A minibinder for a Patescibacteria response regulatory domain

The target is a response regulatory domain-containing protein from the Patescibacteria group, and the binder has 70 residues. All structures and outcomes here come from computer prediction, and none has been confirmed by experiment.

Target sequence: MEGEKTKILIIDDDNFLLDMYALKFSQNNFEVYTALSGIQAIKKLQGGLNPNIILMDVIMPEMDGFEMLEKMNTNQLSPNSIKIILSNKSQQEDIDRGNALGVAGYIVKANSTPMEVINQVTSILTKKVNPDAKSGSRPESVGIKK

Starting binder: SNLSAEERARALRARLSRNVFYLRFALEEGNPKLFDLLRRMIYEGVDPAKYPDIYRTVAAEVQKLVDLAQ

This is the structural model for those sequences.
């Protein structure tokens, strides 16, 4: 019996990257939704979109990814979604801030091909859904604890 | 933003270089759907009249990838 596809919301203000990742995830059996900004993403979530995974850039105009996460936490918006940062912003303090806001992973774009991003997202999902699954250790700088 | 003309050109070169990297990745993966999407989008927001040397350089690289894809 075929299960429902995993729903992913991808948030990035760069149209080229957004459409690239959207197609790549769609080819890997995800049901893909996109947003070009944190504000647009919040509107979609308030309108009833209930993704399993939210993959978000940090650097975005008007509302950055950290501000978006803070607003979501305060307002209990999409509380069951797995939040993952995909960003070039890679200082340890940025990674620590994401972890403090409850992200399940922090993926540095510059270090990852599109397929590597999908593999990391899938690994994080597997750990959250099946905590006993073997997943190999990932460095703290590119991954989040289970 | 109020970037200088030189700063804008440098940022555009970096962005297009990144986009060519992903186009090459799609070719090497053997993913024609992704290749075609990225090829069509690679110049989004580029005015060839403003940046003719940058456009020409990137177009030559893109053409090499198109030729390899055939």
């Amino acid at each position: 019996m075929e299960g429902e596809k995993t729903k992913i919301l991808i948030i990035d203000d760069d149209n080229f990257l957004l459409d690239m990742y959207a197609l790549k995830f769609s080819q890997n059996n995800f049901e893909v939704y996109t947003a070009l900004s944190g504000i647009q993403a919040i509107k979609k979530l308030q309108g009833g979109l209930n993704p399993n995974i939210i993959l978000m850039d940090v650097i975005m105009p008007e509302m950055d990814g950290f501000e978006m996460l803070e607003k979501m936490n305060t307002n209990q918006l999409s509380p069951n979604s797995i939040k993952i940062i995909l960003s070039n912003k890679s200082q340890q303090e940025d990674i620590d801030r994401g972890n403090a806001l409850g992200v399940a992973g922090y993926i540095v774009k510059a270090n990852s091909t599109p397929m590597e991003v999908i593999n990391q997202v899938t690994s994080i999902l597997t750990k959250k859904v099946n905590p006993d699954a073997k997943s190999g250790s990932r460095p703290e700088s590119v991954g989040i604890k289970k | 933003s109020n970037l200088s003309a030189e700063e804008r050109a440098r940022a555009l070169r970096a962005r297009l270089s990144r986009n060519v990297f992903y186009l090459r990745f799609a070719l090497e993966e053997g993913n024609p759907k992704l290749f075609d999407l990225l090829r069509r989008m690679i110049y989004e927001g580029v005015d060839p009249a403003k940046y003719p040397d940058i456009y020409r350089t990137v177009a030559a690289e893109v053409q090499k990838l198109v030729d390899l894809a055939q």

The starting design meets the target with two helices and the loop between them. From the first helix, Arg18 forms a salt bridge with target Asp14 and touches Leu17, Asn19 rests on Phe16, and Tyr22 lies across Phe16, Leu17, Met20 and Pro114. Further along, Phe25 covers target Thr113 and Pro114, and Glu29 pairs with Lys24.

In the loop, Asn31 hydrogen-bonds to target Gln27. The second helix lays Leu34, Leu37, Leu38, Met41 and Ile42 along the target helix running from Asn15 to Lys24. Each mutant is built on the best design so far and compared with it.

Binder Asn19 rests on target Phe16. What happens when N19Q lengthens it by one carbon?

Result: The mutant scores far below the starting design and is dropped. It has no reliable placement on the target, so contacts cannot explain the loss.

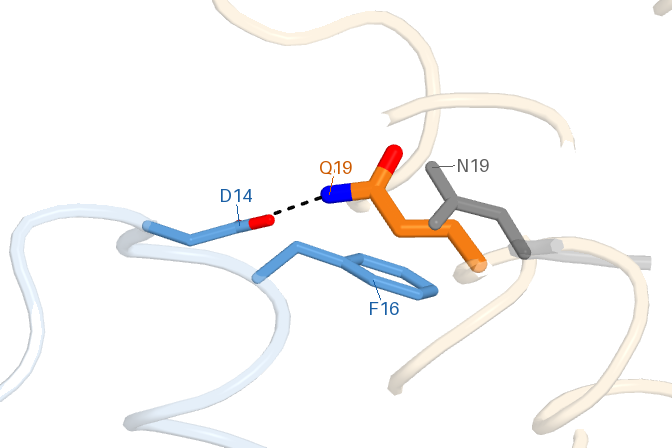
N19Q near target Asp14 and Phe16, with the old side chain gray, the new one orange and target residues blue. The close-ups each come from a single predicted structure, whose polar contacts are dashed; only those that persist from model to model count as bonds in the text.

Binder Lys33, in the second helix, only grazes target Leu23 and Gln27. What does reversing its charge with K33E do?

Result: Predicted binding is stronger, and K33E is carried forward. Glu33 lies against Leu23 and hydrogen-bonds to Gln27. Its carboxylate can accept a bond from that amide, and removing a positive charge near target Lys24 may also help.

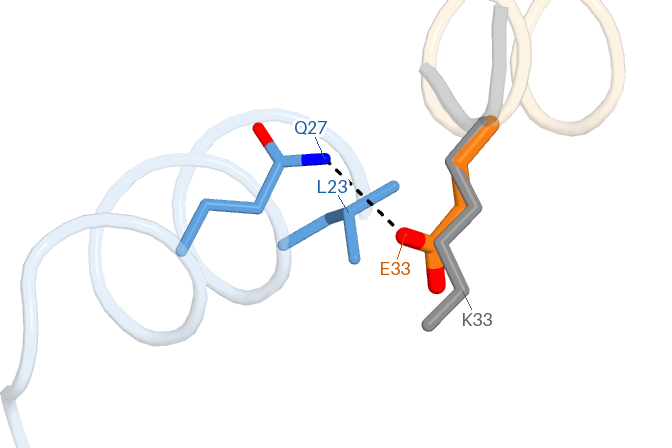
K33E with target Leu23 and Gln27.

With Glu33 in place, binder Asn19 still touches target Phe16. How does N19Q fare in this setting?

Result: It ranks far worse and is set aside. Gln19 keeps the Phe16 contact, while binder Arg18 leaves target Leu17. The longer side chain may disturb this end of the helix, though that hardly accounts for so large a drop.

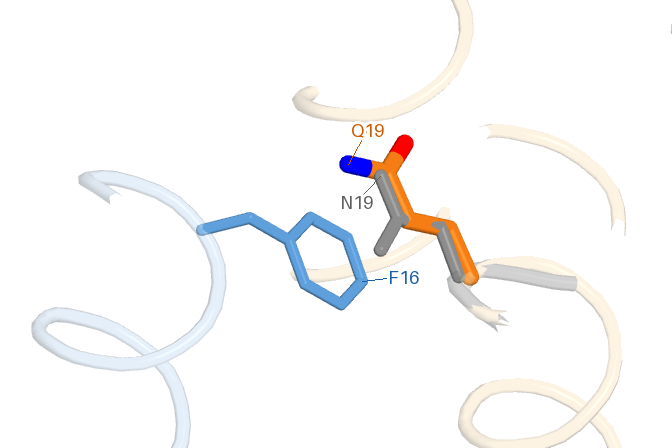
N19Q beside target Phe16.

N19I replaces the same asparagine with a branched hydrocarbon. How does that suit its neighbour, target Phe16?

Result: The mutant scores far below the best design so far, with no dependable pose, and Asn19 stays. An aromatic neighbour evidently does not guarantee that a greasier side chain will fit.

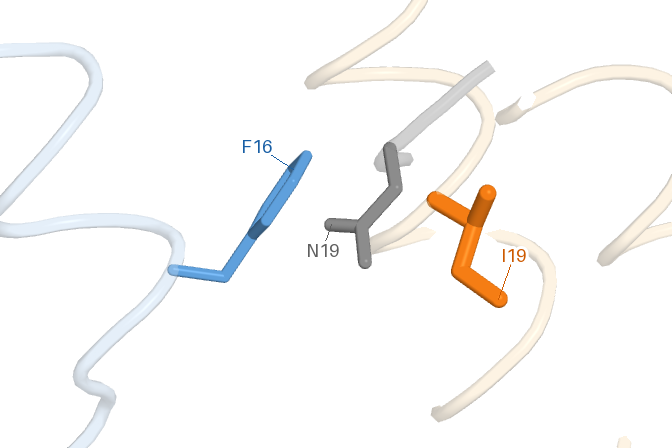
N19I beside target Phe16.

Binder Asn19 touches target Phe16, and Asn31 bonds to target Gln27. What if N19Q comes together with N31D, which puts an acid in the loop?

Result: The modelled interaction gets stronger, and both changes are kept. Gln19 stays on Phe16, while Asp31 holds Gln27 and adds a salt bridge to Lys24. Binder Glu29 gains hydrogen bonds to target Thr113 and the backbone of Met115. Meanwhile Arg18 lets go of Asp14 and Leu17, and Tyr22 leaves Pro114.

Since N19Q alone did badly on the same design, the new charge pair probably drives the gain. N31D is never tested alone, however, so the two changes may depend on each other.

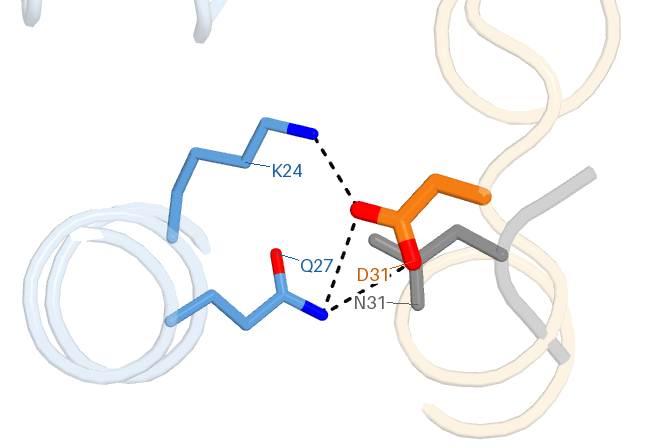
N31D with target Lys24 and Gln27.

Binder Asp31 now engages target Lys24 and Gln27. D31E keeps the charge and adds a carbon, so how much does length matter?

Result: Predicted binding is much weaker, and Asp31 remains. Glu31 still pairs with Lys24 but misses Gln27, and binder Glu29 loses its bond to the Met115 backbone. The shorter acid seems to have the reach that serves both partners.

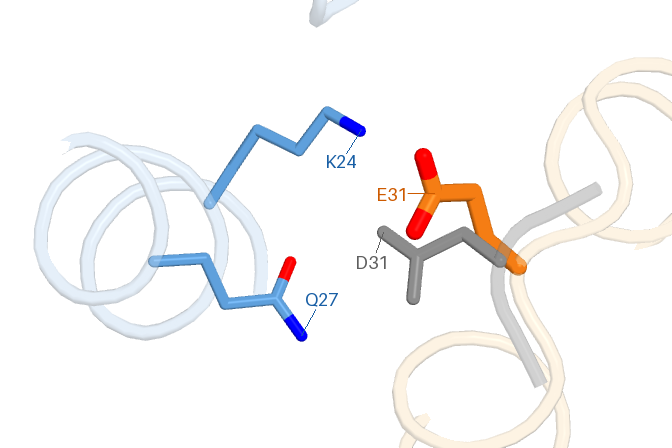
D31E with target Lys24 and Gln27.

Binder Phe25 covers target Thr113 and Pro114. What comes of trading its ring for a flexible chain with F25M?

Result: The ranking is about the same, so Phe25 is retained. Met25 touches both residues, suggesting that this patch can take a nonpolar side chain without a ring.

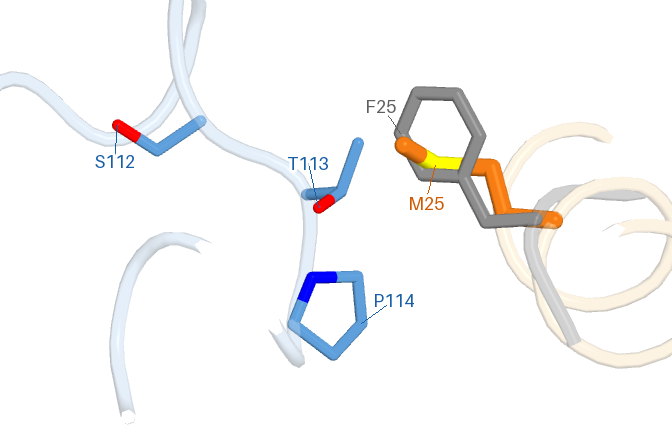
F25M near target Ser112, Thr113 and Pro114.

Now F25M, over target Thr113 and Pro114, is joined by M41K, where the binder's methionine lies on target Phe16 and Asp19. What does the pair do?

Result: This mutant scores about level with the best design so far and is not adopted. Met25 touches only Thr113. Lys41 keeps the methionine's contacts and forms a salt bridge with Asp19, to no evident benefit, perhaps because an exposed charge pair gains little over contact with water.

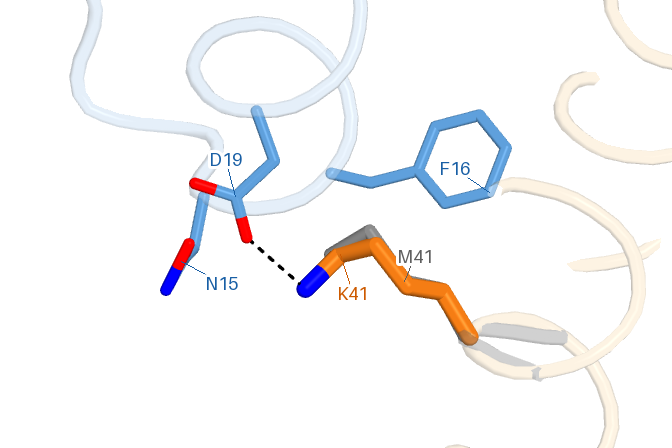
M41K with target Asn15, Phe16 and Asp19.

Binder Glu33 touches target Leu23 and bonds to Gln27, while Ile42 sits on Phe16. What follows when E33D and I42A shorten both?

Result: The mutant ranks far worse, has no settled pose and is discarded. Aspartate may fall short of Gln27, and alanine may leave Phe16 uncovered, but the effects cannot be separated.

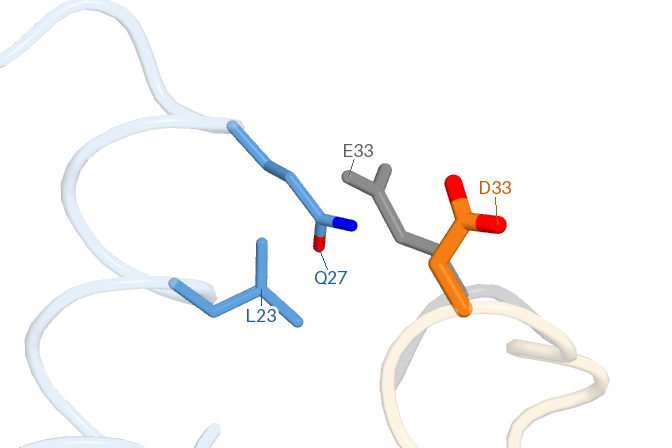
E33D with target Leu23 and Gln27.

F25L alters the binder residue over target Thr113 and Pro114, and D31L alters the one holding Lys24 and Gln27. How do two leucines serve?

Result: They score far below the best design so far and are dropped, with no trustworthy placement. Leucine cannot make the polar bonds of Asp31, a plausible cause, although its branched shape may also fit poorly at position 25.

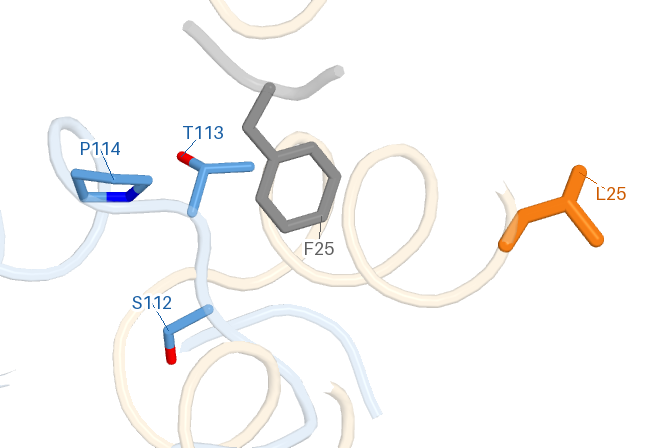
F25L near target Ser112, Thr113 and Pro114, with the mutant overlaid on the earlier design's pose.

Binder Glu29 engages target Lys24, Thr113 and Met115, and Leu34 nestles against Met20 and Leu23. What do the aromatic rings of E29F and L34F bring?

Result: The modelled interaction gets much weaker, the pose is uncertain, and neither change survives. Phe29 cannot supply the acid's bonds and Phe34 may crowd the target helix, so either could be responsible.

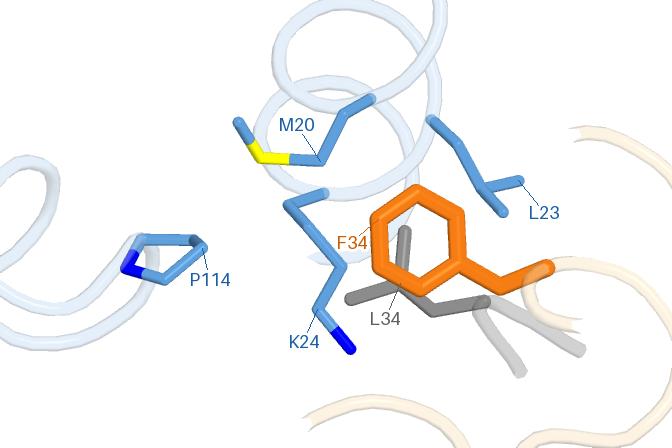
L34F with target Met20, Leu23, Lys24 and Pro114.

Binder Ala5, near the start of the first helix, has no steady contact with the target. Does A5P make a difference?

Result: Predicted binding is essentially unchanged, and Ala5 stays. Pro5 also makes no lasting contact, and proline is often tolerated in a helix's first turn.

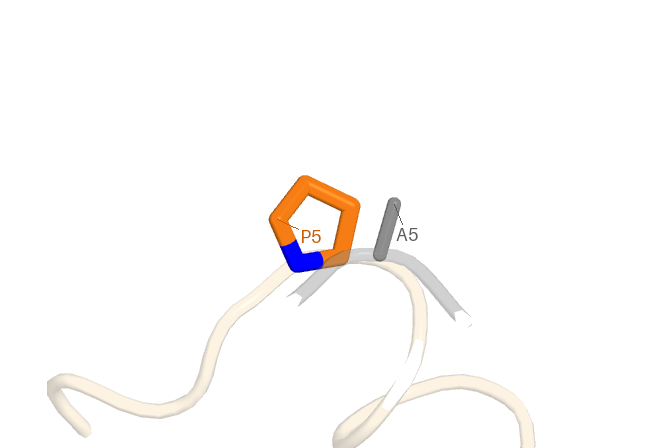
A5P, with no target residue close enough to be drawn.

Consider again binder Glu33, on target Leu23 and Gln27, and Ile42, on Phe16. What happens with the larger side chains of E33Y and I42R?

Result: This pair ranks far worse and is abandoned, with no reliable pose to inspect. Tyrosine removes an acid beside Gln27, and arginine brings charge to a nonpolar contact. Both are plausible costs, but neither is tested separately.

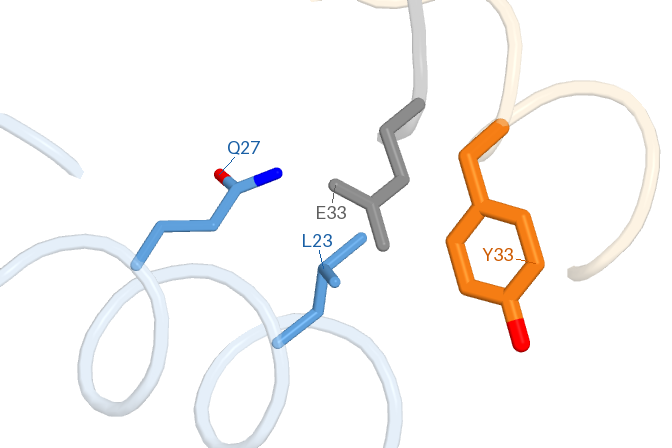
E33Y with target Leu23 and Gln27.

Binder Gln19 touches target Phe16, and Met41 touches Phe16 and Asp19. What if Q19N restores the original asparagine while M41F introduces a ring?

Result: The mutant scores below the best design so far and is not kept. Asn19 rests on Phe16, but Phe41 hardly reaches it and leaves Asp19. Binder Arg18 regains Asp14 and Leu17, and Tyr22 regains Pro114, while Glu29 loses its hydrogen bonds to Thr113 and Met115. The binder seems to slip back toward its starting fit, through either change or both.

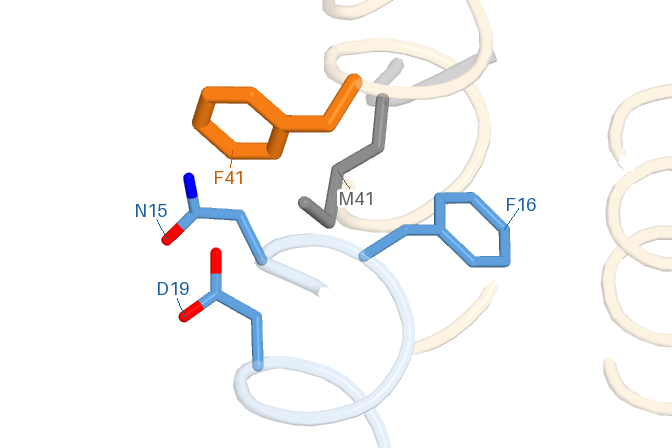
M41F with target Asn15, Phe16 and Asp19.

Binder Leu38 lies against target Phe16 and Met20. How does this spot respond to the acid of L38E?

Result: Predicted binding is far weaker, with no credible pose, so Leu38 stays. A carboxylate here would probably have to shed water between nonpolar side chains that offer it no partner.

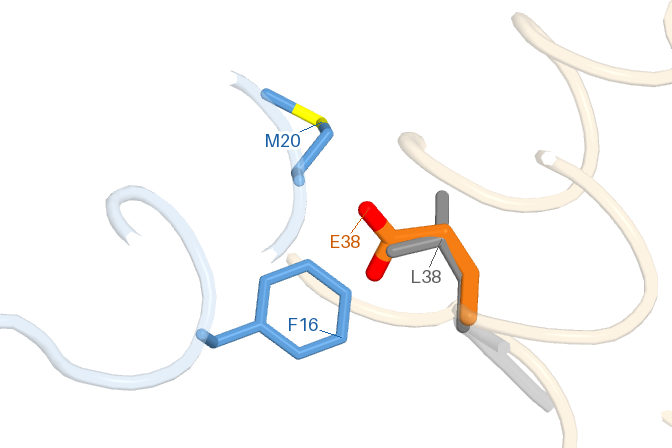
L38E near target Phe16 and Met20, with the mutant overlaid on the earlier design's pose.

A5E changes a binder residue away from the interface, and M41K again replaces the methionine on target Phe16 and Asp19. How do they fare together?

Result: The modelled interaction gets weaker, and both are dropped. Glu5 stays clear of the target. Lys41 touches Phe16, hydrogen-bonds to Asn15 and pairs with Asp19, and binder Leu34 picks up target Lys24. Yet Glu29 loses its bonds to Thr113 and Met115, which may outweigh those gains. M41K was neutral alongside F25M, so it cannot simply take the blame.

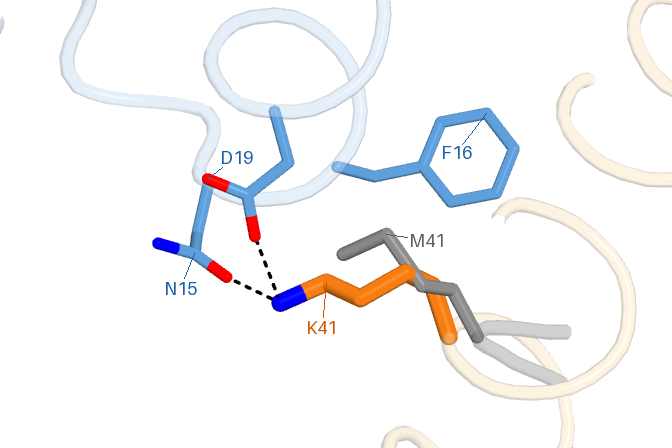
M41K with target Asn15, Phe16 and Asp19.

Binder Glu29 pairs with target Lys24, bonds to Thr113 and the Met115 backbone, and lies against Met115. What does the charge reversal E29K do?

Result: The mutant ranks far worse, and Glu29 is retained. Lys29 finds no steady contact, and binder Asp31 loses its bond to Gln27. Lysine cannot accept the hydrogen bonds that glutamate did, and it is probably repelled by Lys24.

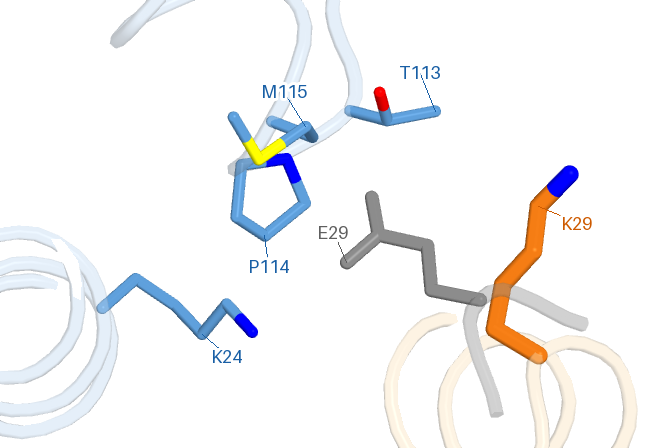
E29K with target Lys24, Thr113, Pro114 and Met115.

The best design overall carries K33E, N19Q and N31D. It ranks far better than the start, and its interface is predicted with confidence.

Final binder: SNLSAEERARALRARLSRQVFYLRFALEEGDPELFDLLRRMIYEGVDPAKYPDIYRTVAAEVQKLVDLAQ

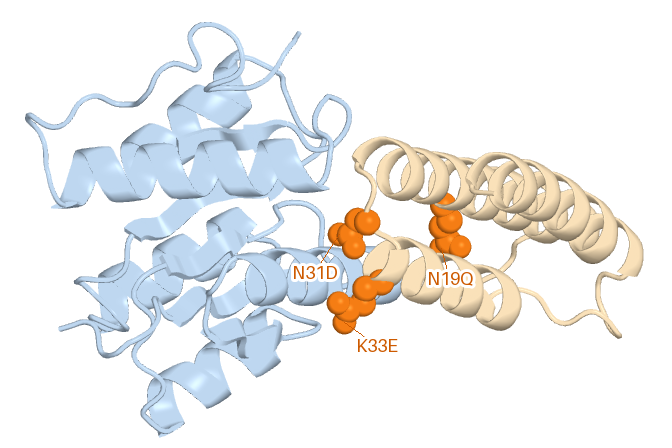
The whole final complex, with the target pale blue, the binder pale orange and side chains that differ from the start as orange spheres.

So what does this target want? The predictions favor acids around its Lys24 and Gln27: binder glutamate at 29, which also reaches Thr113 and Met115, the shorter aspartate at 31, and glutamate at 33.

They also favor nonpolar cover for target Phe16, Leu17, Met20 and Leu23, supplied by binder Tyr22, Leu34, Leu37, Leu38, Met41 and Ile42. Of these, only Leu38 is probed by a lone change. Over target Thr113 and Pro114, phenylalanine and methionine serve about equally at binder position 25. Glutamine at 19, beside Phe16, is supported only in company with Asp31.

The predictions argue against a positive charge at binder position 29 or 33, a longer acid at 31, an acid at 38 and isoleucine at 19. They show no reward for an extra salt bridge to target Asp19, and the higher-ranked design does without the one to Asp14, so a new contact is best judged by what happens across the rest of the interface.